Fitting an antibody to the antitoxin HigA

A methionine sits just ahead of a pair of prolines in a loop of our target, the HTH-type transcriptional regulator/antitoxin HigA from Arcicella. That loop and nearby helices form the site facing an antibody Fv.

Target sequence: MITIIINKIKRRLDTNYLTPVAMPPSDLLRNEIKERGLKQTDLAEKLGISQPFLNCLLKEKKKVSIELAIRLEEVLDIEAEQWVKLQRLFDKIETRNKTEQSLQNLNISS

Starting Fv: VH: QVQLQQSGPDVVRPGVSVKISCKGSGYTFTDYNLHWVKQSHAKSLEWIGVINPSNGNTKYNQKFKGKAAITVDKSSSTAYLELARLTSEDSAIYYCASEEEYNAMSYWGQGTSVTVSS VL: DIVLTQSPATLSVTPGDSVSLSCRASQTIELFLHWYQQKSHESPRLLIKYAFIRASGIPSRFSGSGSGTDFTLSINSVETEDFGMYFCQQYYSPPATFGAGTKLELK

The two are predicted to dock like this:
Amino acid sequence: MITIIINKIKRRLDTNYLTPVAMPPSDLLRNEIKERGLKQTDLAEKLGISQPFLNCLLKEKKKVSIELAIRLEEVLDIEAEQWVKLQRLFDKIETRNKTEQSLQNLNISS
Amino acid sequence: QVQLQQSGPDVVRPGVSVKISCKGSGYTFTDYNLHWVKQSHAKSLEWIGVINPSNGNTKYNQKFKGKAAITVDKSSSTAYLELARLTSEDSAIYYCASEEEYNAMSYWGQGTSVTVSS
Amino acid sequence: DIVLTQSPATLSVTPGDSVSLSCRASQTIELFLHWYQQKSHESPRLLIKYAFIRASGIPSRFSGSGSGTDFTLSINSVETEDFGMYFCQQYYSPPATFGAGTKLELK
């Protein structure tokens, strides 16, 4: 939790000049857990995954696969396609941000 | 809990400047970008620019370069919008808005009416 | 600049009706589309962020969908408190831009 919070703060500050901030699937998942008052152990059981694996998802150490997205749709009533799109967009924007920062550091702008 | 309190309405003559304030409370002011938005008589919304309150860095809509200047005073948790050389086209309601996450403007000030009249 | 085109300009409805509001972008903005509500004499209020995610405290009758260039805000069973202006907004690429708005009004 603490590491993820620090990463969110850093990304917000870093992107206000150059590129948009992408929402990781972990933030959507954390929001749904909070809003629904879920316990992580119960959610992991309903998803058919271990609690350590769920914790890895929340810490952005594991990505949302299409298989997991289908399970998330069944449990949280959020379409699998939206989970997949969110993961792909997050990965794309994070890669773009790193590339643009590298170019800025070399005084090369796009 | 989060509150953005803006300064009161201004009625001014053409050619002068106005400076609008936006005081943030209920959150860590320097953690979130702050935007300024113009709403003209036709109810259209125009983005003026954004400031990072921690370092003062800004980005402006090209349309407002030379017209608008955005600054902050970290010690008072207050952002400012200065509008120069006012004309009747600058008559509008001006909002500050805090960007919580993901480039969405989550919290808005109450707005400041600026009226430019001869 | 990325242009956002909202349609229709006005929707006249009776409470209990379900409606859909359209926002079309002049180029892809991926999921970077946000919806705001502005009631008479009030500041805008964030409704939907990231095309489909309800902001905190927003009733479940509001939902968003779309990606790329075509986006929809849906209101299931409109309530009297829902009348007002609805704006879409992007900040995929500077400058941030808004649509001209859709007015939701009592029939």
């Amino acid at each position: 939790m603490i590491t993820i919070i620090i990463n969110k703060i850093k990304r917000r500050l870093d992107t206000n000049y150059l590129t948009p901030v992408a929402m990781p699937p972990s933030d959507l998942l954390r929001n749904e857990i909070k809003e629904r008052g879920l316990k992580q152990t119960d959610l992991a059981e309903k998803l058919g995954i271990s609690q350590p694996f769920l914790n890895c998802l929340l810490k952005e150490k594991k990505k949302v696969s299409i298989e997991l997205a289908i399970r998330l749709e069944e449990v949280l009533d959020i379409e699998a396609e939206q989970w997949v799109k969110l993961q792909r967009l997050f990965d794309k924007i994070e890669t773009r941000n790193k590339t643009e920062q590298s170019l800025q550091n070399l005084n090369i702008s796009s | 809990q989060v509150q953005l309190q803006q300064s009161g309405p201004d009625v001014v003559r053409p050619g002068v400047s106005v400076k609008i304030s936006c005081k943030g409370s209920g959150y860590t002011f320097t953690d979130y970008n702050l935007h300024w938005v113009k709403q003209s008589h036709a109810k259209s919304l125009e983005w003026i620019g954004v400031i990072n309150p921690s370092n003062g860095n800004t980005k402006y809509n090209q349309k407002f370069k030379g017209k608008a200047a955005i600054t902050v005073d970290k010690s008072s948790s207050t952002a400012y919008l200065e509008l120069a050389r006012l004309t009747s086209e600058d008559s509008a309601i001006y909002y500050c808005a805090s960007e919580e996450e993901y480039n969405a403007m989550s919290y808005w000030g109450q707005g400041t009416s600026v009226t430019v009249s001869s | 600049d990325i242009v956002l085109t909202q349609s229709p300009a006005t929707l006249s409805v009776t409470p209990g009706d379900s409606v859909s509001l359209s926002c079309r972008a002049s180029q892809t903005i991926e999921l970077f589309l946000h919806w705001y509500q502005q009631k008479s004499h009030e500041s805008p209020r964030l409704l939907i962020k990231y095309a489909f995610i309800r902001a905190s405290g927003i009733p479940s009758r509001f939902s968003g969908s779309g990606s790329g260039t075509d986006f929809t805000l849906s209101i299931n069973s409109v309530e009297t408190e829902d009348f007002g202006m609805y704006f879409c907004q992007q900040y995929y690429s500077p400058p941030a831009t808004f649509g001209a708005g859709t007015k939701l009004e009592l029939k």

All structures here are computed, and every change in binding is a model's judgment of a predicted interface, with nothing measured. Antibody residues are marked VH or VL and numbered sequentially along each chain; unmarked residues are HigA's. Each round starts from the best design so far.

Round 1 makes the swaps VH Asn57→Asp and VL Ser93→Thr. Neither original residue keeps steady contact with HigA. What should we expect?

Prediction: binding is stronger, and both swaps are kept. The new side chains only graze Thr15 and Leu18, respectively, but the pose shifts. VH Asp31 and VH Asn33 gain hydrogen bonds with Arg12 and Leu13, while VH Glu101 loses its salt bridge to Lys8. The benefit may come from this repositioning.

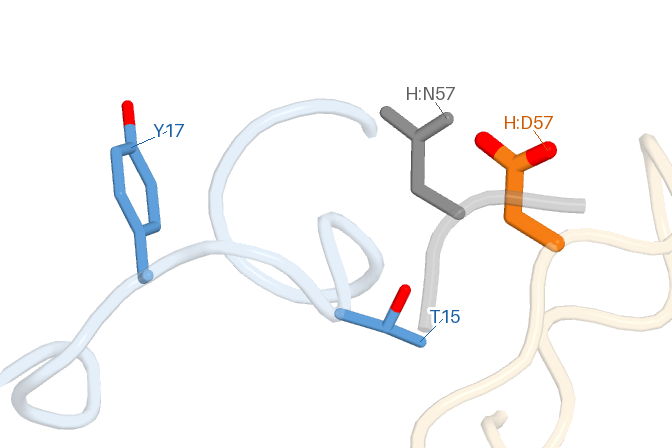
VH Asn57→Asp near Thr15 and Tyr17, with the old side chain gray, the new one orange and target residues blue. Here and below, any dashes link polar atoms that lie close in one sampled model; a bond that most other predictions lack is treated as absent in the text.

Round 2 tries VH Ala104→Gly, VL Phe32→Ala and VL Pro94→Ile. The alanine has no steady contact, the phenylalanine rests against Pro20, Val21, Ala22 and Ile93, and the proline brushes Leu18. How does the complex respond?

Prediction: a gain, and all three carry forward. VL Ala32 only skims Leu89, but VL Ile94 now lies against Pro20. The pose moves again, trading VH contacts at Arg12 and Leu13 for others at Tyr17 and Leu18. Removing the ring may let the antibody settle differently along the loop, though no swap is tested alone.

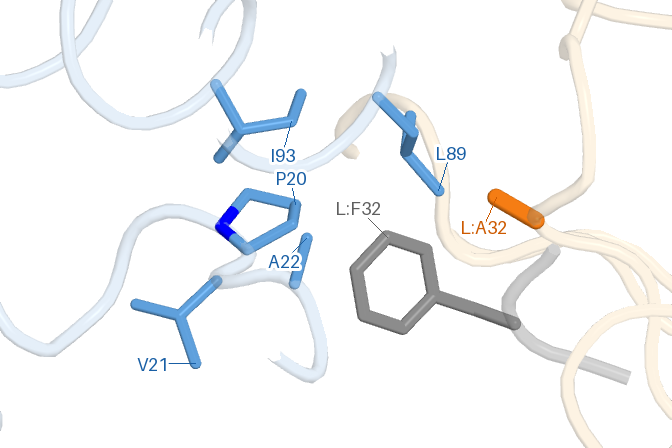
VL Phe32→Ala with Pro20, Val21, Ala22, Leu89 and Ile93.

Round 3 brings VH Tyr102→Phe, VL Glu30→Gln and VL Tyr91→Phe. VH Tyr102 covers Val21 through Pro24 and Asp27, VL Glu30 touches Leu89 and pairs with Lys92, and VL Tyr91 meets Pro20 and hydrogen-bonds to the Leu18 backbone. How much do these polar groups matter?

Prediction: the set is expected to be neutral, and is not kept. The Asp27 contact, salt bridge and hydrogen bond vanish, while the nonpolar packing survives and grows a little elsewhere. Exposed polar contacts compete with water, which may explain their apparently small worth here.

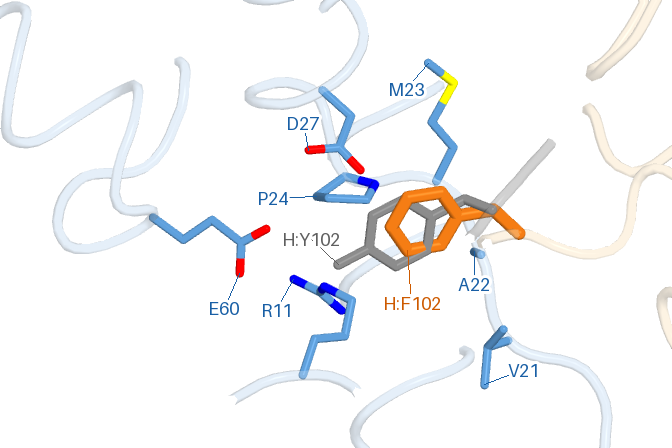
VH Tyr102→Phe with Val21 through Pro24 and Asp27.

Round 4 combines VH Asn52→Glu, VL Glu30→Asp, VL Phe52→Asp and VL Tyr92→Pro. The asparagine grazes Leu13 and Leu18, the glutamate pairs with Lys92, and the phenylalanine lies against Leu28 and Gln82. The tyrosine covers Leu89 and Ile93, with hydrogen bonds to Lys92 and Arg96. Which way does this go?

Prediction: a large loss. The model cannot place the antibody reliably, so new contacts are unknown. Replacing two aromatic rings that cover hydrophobic surface is a plausible cause.

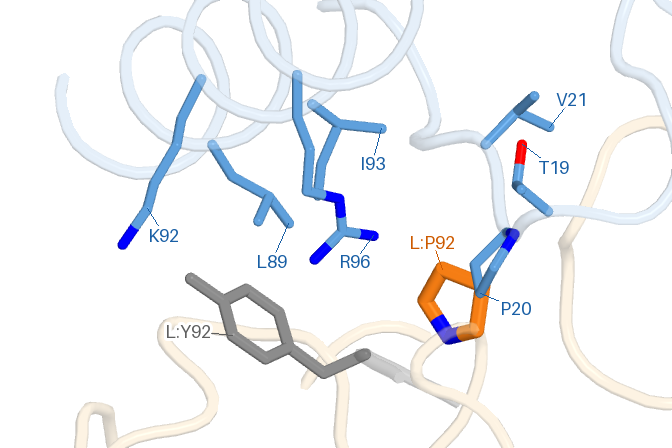
VL Tyr92→Pro, laid onto the earlier design's pose, near Leu89, Lys92, Ile93 and Arg96.

Round 5 tests VH Asn33→Asp and VL Leu31→Tyr. The asparagine hydrogen-bonds to the Tyr17 backbone, and the leucine nestles against Lys85 and Leu86. What do added charge and bulk do?

Prediction: they are expected to hurt badly. VH Asp33 finds a salt bridge with Arg12, but VL Tyr31 keeps only Lys85. As the pose shifts, VL Phe52 leaves Leu28 and VL Ser67 leaves Lys85. The ring may be too big to sit against this helix as leucine does.

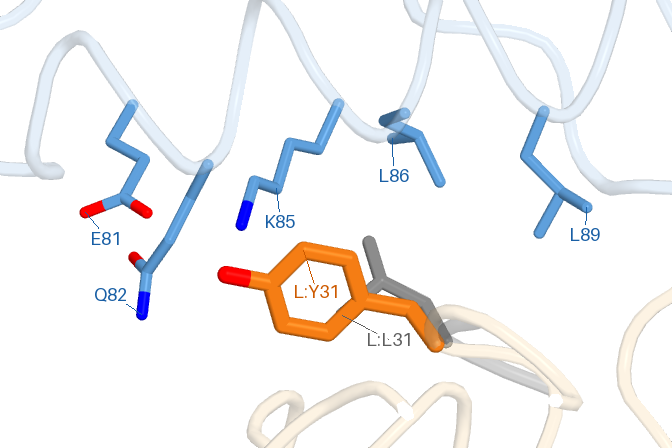
VL Leu31→Tyr beside Lys85, Leu86 and Leu89.

Round 6 introduces VH Ser54→Gly, VH Asn55→Ser, VH Ser106→Asn and VL Ala55→Glu. None of these positions steadily touches HigA. Does anything change?

Prediction: the swaps are predicted to stabilize the complex, and all four stay. They still make no steady contact. Elsewhere, VL Lys49 meets Met23, VL Tyr92 leans on Lys92 and VL Ile94 reaches Thr19, while VH Asn33 releases Tyr17. The effect seems indirect, and the contacts do not reveal which swap causes it.

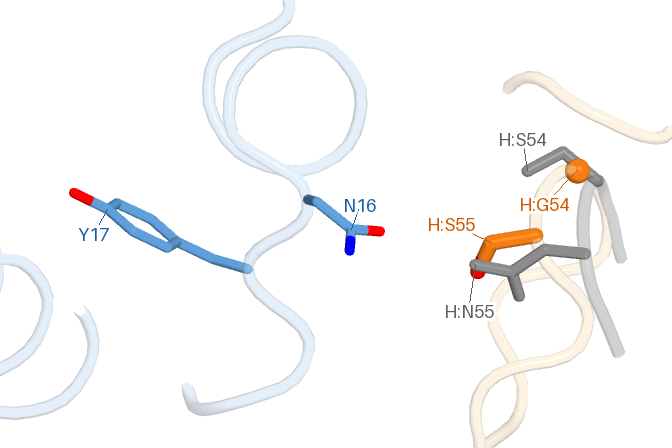
VH Asn55→Ser and VH Ser54→Gly near Asn16 and Tyr17.

Round 7 makes VH Asp31→Arg, VH Asp57→Ser and VH Thr58→Ser. VH Asp31 forms a salt bridge with Lys10, and the other two brush Leu18. What follows from reversing a charge?

Prediction: little changes, and the best design so far stands. VH Arg31 gives up the bridge and sits near the similarly charged Arg12, while both serines still brush Leu18. This edge of the site appears tolerant, perhaps because water screens its charges.

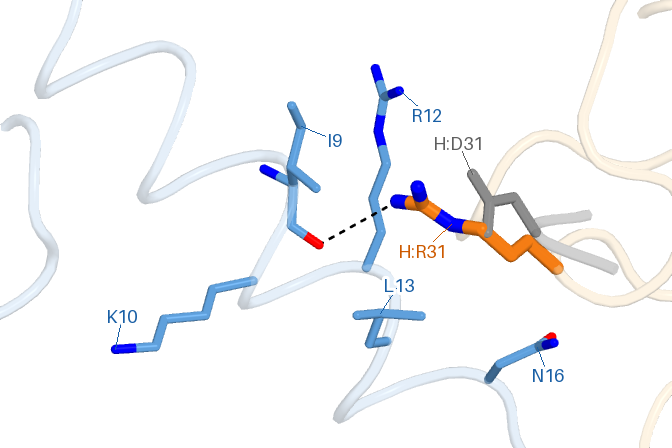
VH Asp31→Arg near Lys10 and Arg12.

Round 8 pairs VL Glu30→Ala with VL Tyr50→Phe. The glutamate touches Leu89 and bridges to Lys92. The tyrosine spans Ala22, Met23, Leu86 and Leu89, and hydrogen-bonds to the Met23 backbone. What is the effect of trimming both?

Prediction: binding is much weaker, with no dependable pose. Since the salt bridge goes without a net cost in round 3, suspicion falls on the tyrosine hydroxyl, although alanine may also sacrifice packing that glutamine preserves.

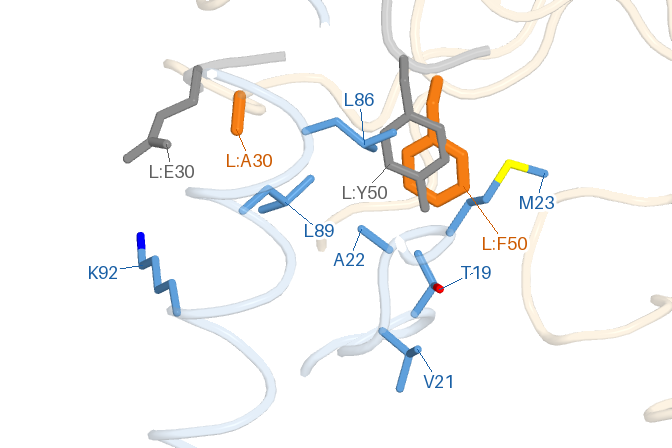
VL Tyr50→Phe and VL Glu30→Ala with Met23, Leu86, Leu89 and Lys92.

Round 9 tries VH Tyr32→Ile and VH Tyr102→Arg. The first tyrosine has no steady partner; the second covers Val21 through Pro24 and hydrogen-bonds to Asp27. How does arginine compare?

Prediction: the pair comes out about even and is set aside. VH Ile32 grazes Asn16. VH Arg102 loses Met23 but keeps Val21, Ala22 and Pro24, and forms salt bridges with Asp27 and Glu60. Its long chain and charge may together make up for the ring.

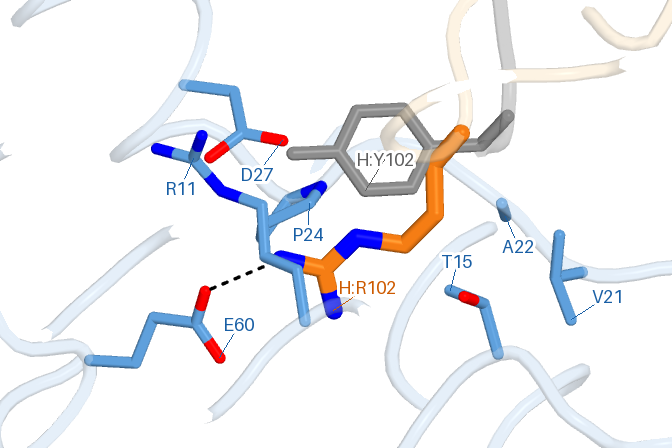
VH Tyr102→Arg with Val21, Ala22, Pro24, Asp27 and Glu60.

Round 10 applies VH Asn52→Ser, VL Glu30→Val and VL Ala32→Ile. The asparagine skims Asn16 and Leu18, both VL residues touch Leu89, and the glutamate also pairs with Lys92. What do branched hydrophobic side chains do here?

Prediction: the set is strongly deleterious in the model. VH Ser52 settles against Tyr17 and Leu18, and both new VL residues touch Leu89. However, the salt bridge is gone, VL Tyr50 loses Leu86, and VL Tyr92 loses packing against Leu89 and Lys92. Branching may crowd these tyrosines off the helix.

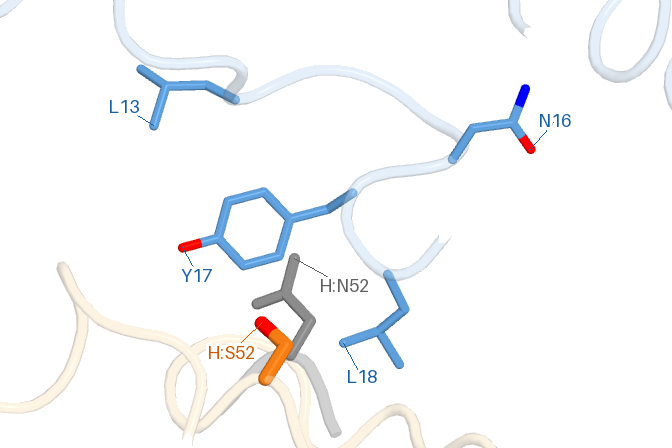
VH Asn52→Ser near Asn16, Tyr17 and Leu18.

Round 11 offers VH Thr58→Asn, VL Tyr50→Trp and VL Ile53→Pro. The threonine brushes Leu18, the tyrosine links Met23 with Leu86 and Leu89, and the isoleucine touches Met23 and Leu28. How does a bigger ring fare?

Prediction: a steep loss. VH Asn58 and VL Pro53 retain their predecessors' contacts. VL Trp50 gains Val21 but loses Leu86 and the hydrogen bond to Met23, and VL Tyr92 loosens too. Extra ring area probably cannot replace tyrosine's particular fit, though proline may also strain the loop.

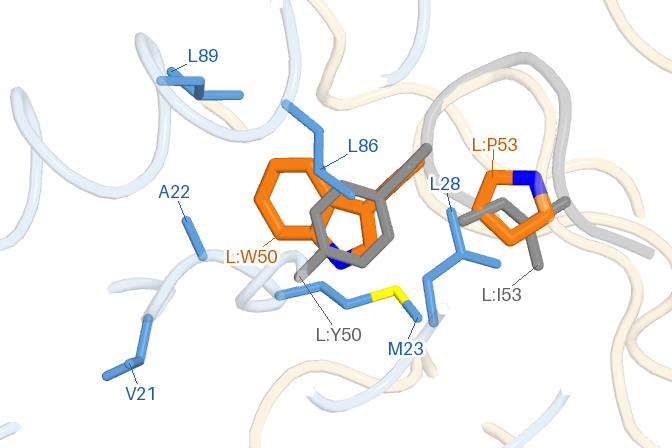
VL Tyr50→Trp and VL Ile53→Pro with Val21, Met23, Leu28, Leu86 and Leu89.

Round 12 makes VH Asp31→Ser, VH Lys59→Arg, VL Tyr91→Gln and VL Tyr92→Pro. In order, the originals engage Lys10, Leu18, Pro20 and the helix from Leu89 to Arg96. Where does this leave us?

Prediction: the swaps greatly destabilize the modelled complex. VH Arg59 keeps Leu18, but VH Ser31 and VL Gln91 hold nothing steadily. VL Pro92 touches only Pro20 and Ile93, and VL Ile94 leaves Thr19 and Pro20. Given the tolerance at VH Asp31 in round 7, the missing rings are the likelier cause.

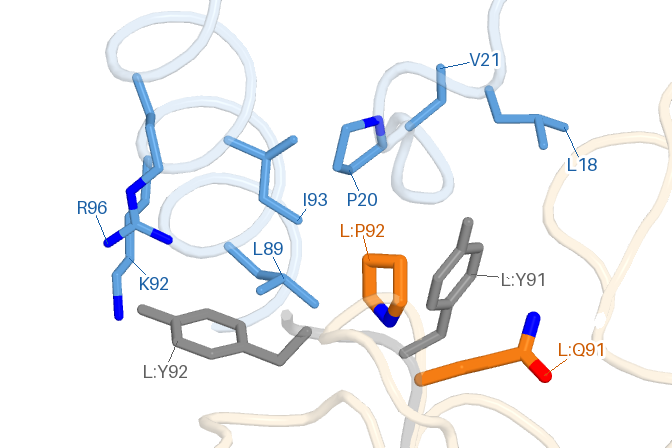
VL Tyr92→Pro and VL Tyr91→Gln with Pro20, Leu89, Lys92, Ile93 and Arg96.

Round 13 tests VH Tyr102→Met and VL Phe52→Gln. The tyrosine lies along Val21 through Pro24 and Asp27, and the phenylalanine against Leu28 and Gln82. What happens with flexible chains in their place?

Prediction: binding is far weaker. The pose shifts, VH Met102 keeps just Val21 and Ala22, and VL Gln52 keeps just Gln82. Uncovering Leu28 may be costly, and methionine also lacks the reach to Pro24 that phenylalanine and arginine show.

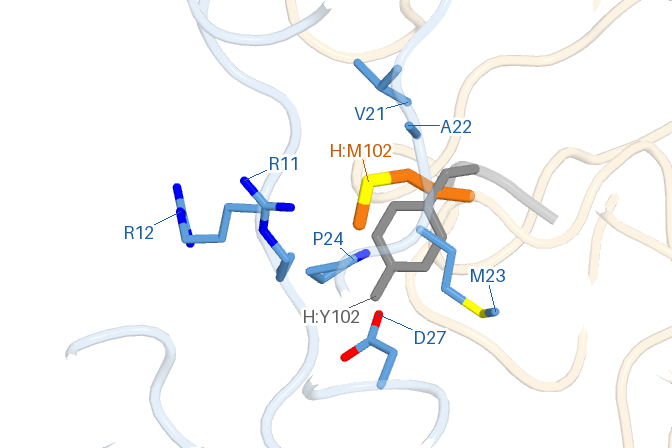
VH Tyr102→Met with Val21 through Pro24 and Asp27.

Round 14 combines VH Thr58→Phe, VH Glu101→Asp, VL Ala32→Val and VL Tyr50→Phe. The threonine grazes Leu18, the glutamate touches Lys10 near the like-charged Asp27, the alanine meets Leu89, and the tyrosine joins the Met23 loop to the helix. What is your guess?

Prediction: this is expected to hurt considerably. VH Phe58 has no steady partner, VH Asp101 brushes Ile9 and VL Val32 hardly reaches Leu89. VL Phe50 keeps Ala22 and Met23 but loses the hydrogen bond, Leu86 and Leu89. The hydroxyl may be what positions the ring.

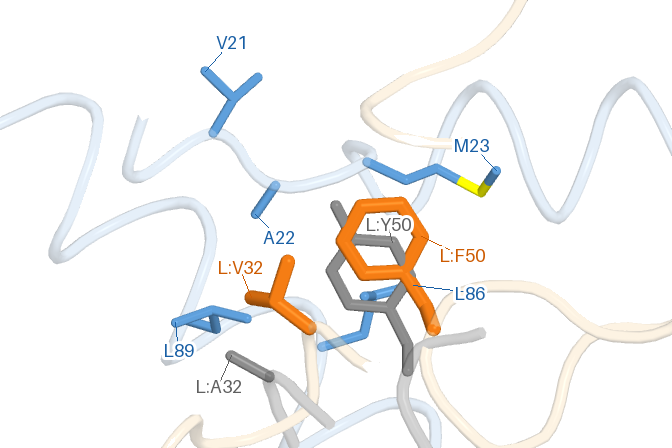
VL Tyr50→Phe and VL Ala32→Val with Ala22, Met23, Leu86 and Leu89.

Round 15 brings VL Ala32→Pro, VL Ile53→Leu, VL Tyr92→Glu and VL Ile94→Thr. The originals contact, in order, Leu89; Met23 and Leu28; the helix from Leu89 to Arg96; and Thr19 and Pro20. How does an acid near Lys92 play out?

Prediction: a large loss. VL Glu92 makes a salt bridge with Lys92 but gives up the tyrosine's other contacts. VL Pro32 keeps Leu89, VL Leu53 loses Met23, and VL Thr94 only skims Pro20. An ion pair apparently cannot repay so much lost packing.

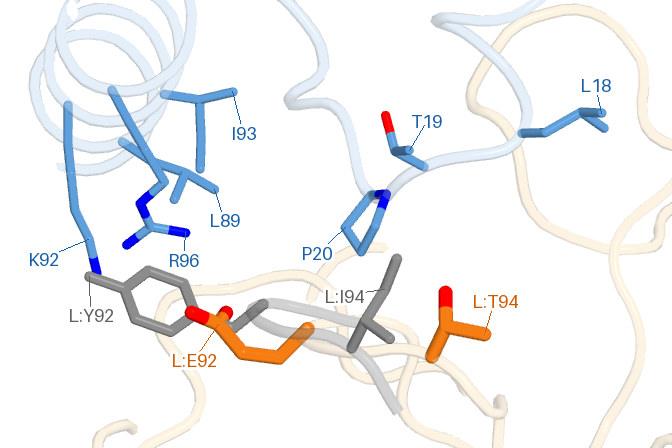
VL Tyr92→Glu and VL Ile94→Thr with Thr19, Pro20, Leu89, Lys92 and Ile93.

The overall best is the design from round 6, which includes the swaps of rounds 1 and 2. Its predicted binding is much stronger than the start's, and its interface is modelled with confidence.

Final Fv: VH: QVQLQQSGPDVVRPGVSVKISCKGSGYTFTDYNLHWVKQSHAKSLEWIGVINPGSGDTKYNQKFKGKAAITVDKSSSTAYLELARLTSEDSAIYYCASEEEYNGMNYWGQGTSVTVSS VL: DIVLTQSPATLSVTPGDSVSLSCRASQTIELALHWYQQKSHESPRLLIKYAFIRESGIPSRFSGSGSGTDFTLSINSVETEDFGMYFCQQYYTIPATFGAGTKLELK

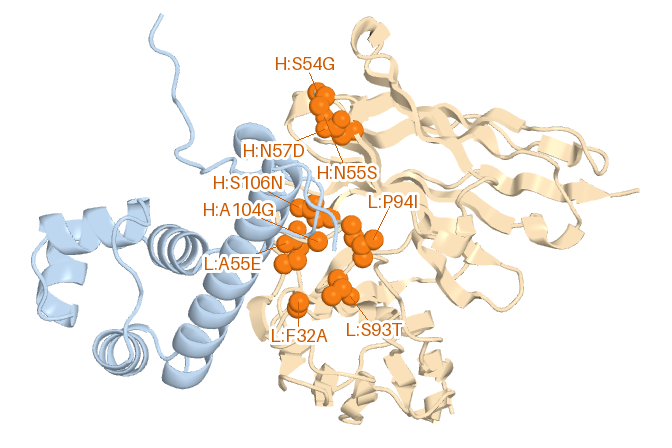
The final complex, with HigA pale blue, the Fv pale orange and side chains that differ from the start as orange spheres.

So what does HigA want? The predictions favor covering the loop from Leu18 to Pro24 together with the helix face bearing Leu86, Leu89 and Ile93. VL Tyr50 joins the two and hydrogen-bonds to the Met23 backbone, VL Tyr92 lies along the helix, and VL Phe52 covers Leu28. Every variant replacing one of these rings is predicted to bind far more weakly, though always with other swaps present.

Around them, the predictions favor leucine at VL 31, a small residue at VL 32, isoleucines at VL 53 and 94, and a ring at VL 91 against Pro20. VH 102 accepts tyrosine, phenylalanine or arginine, all of which reach Pro24. The salt bridges to Lys10 and Lys92 look negotiable. What the predictions disfavor is crowding the helix with bulky or branched side chains, or giving up hydrophobic packing for a new charge pair.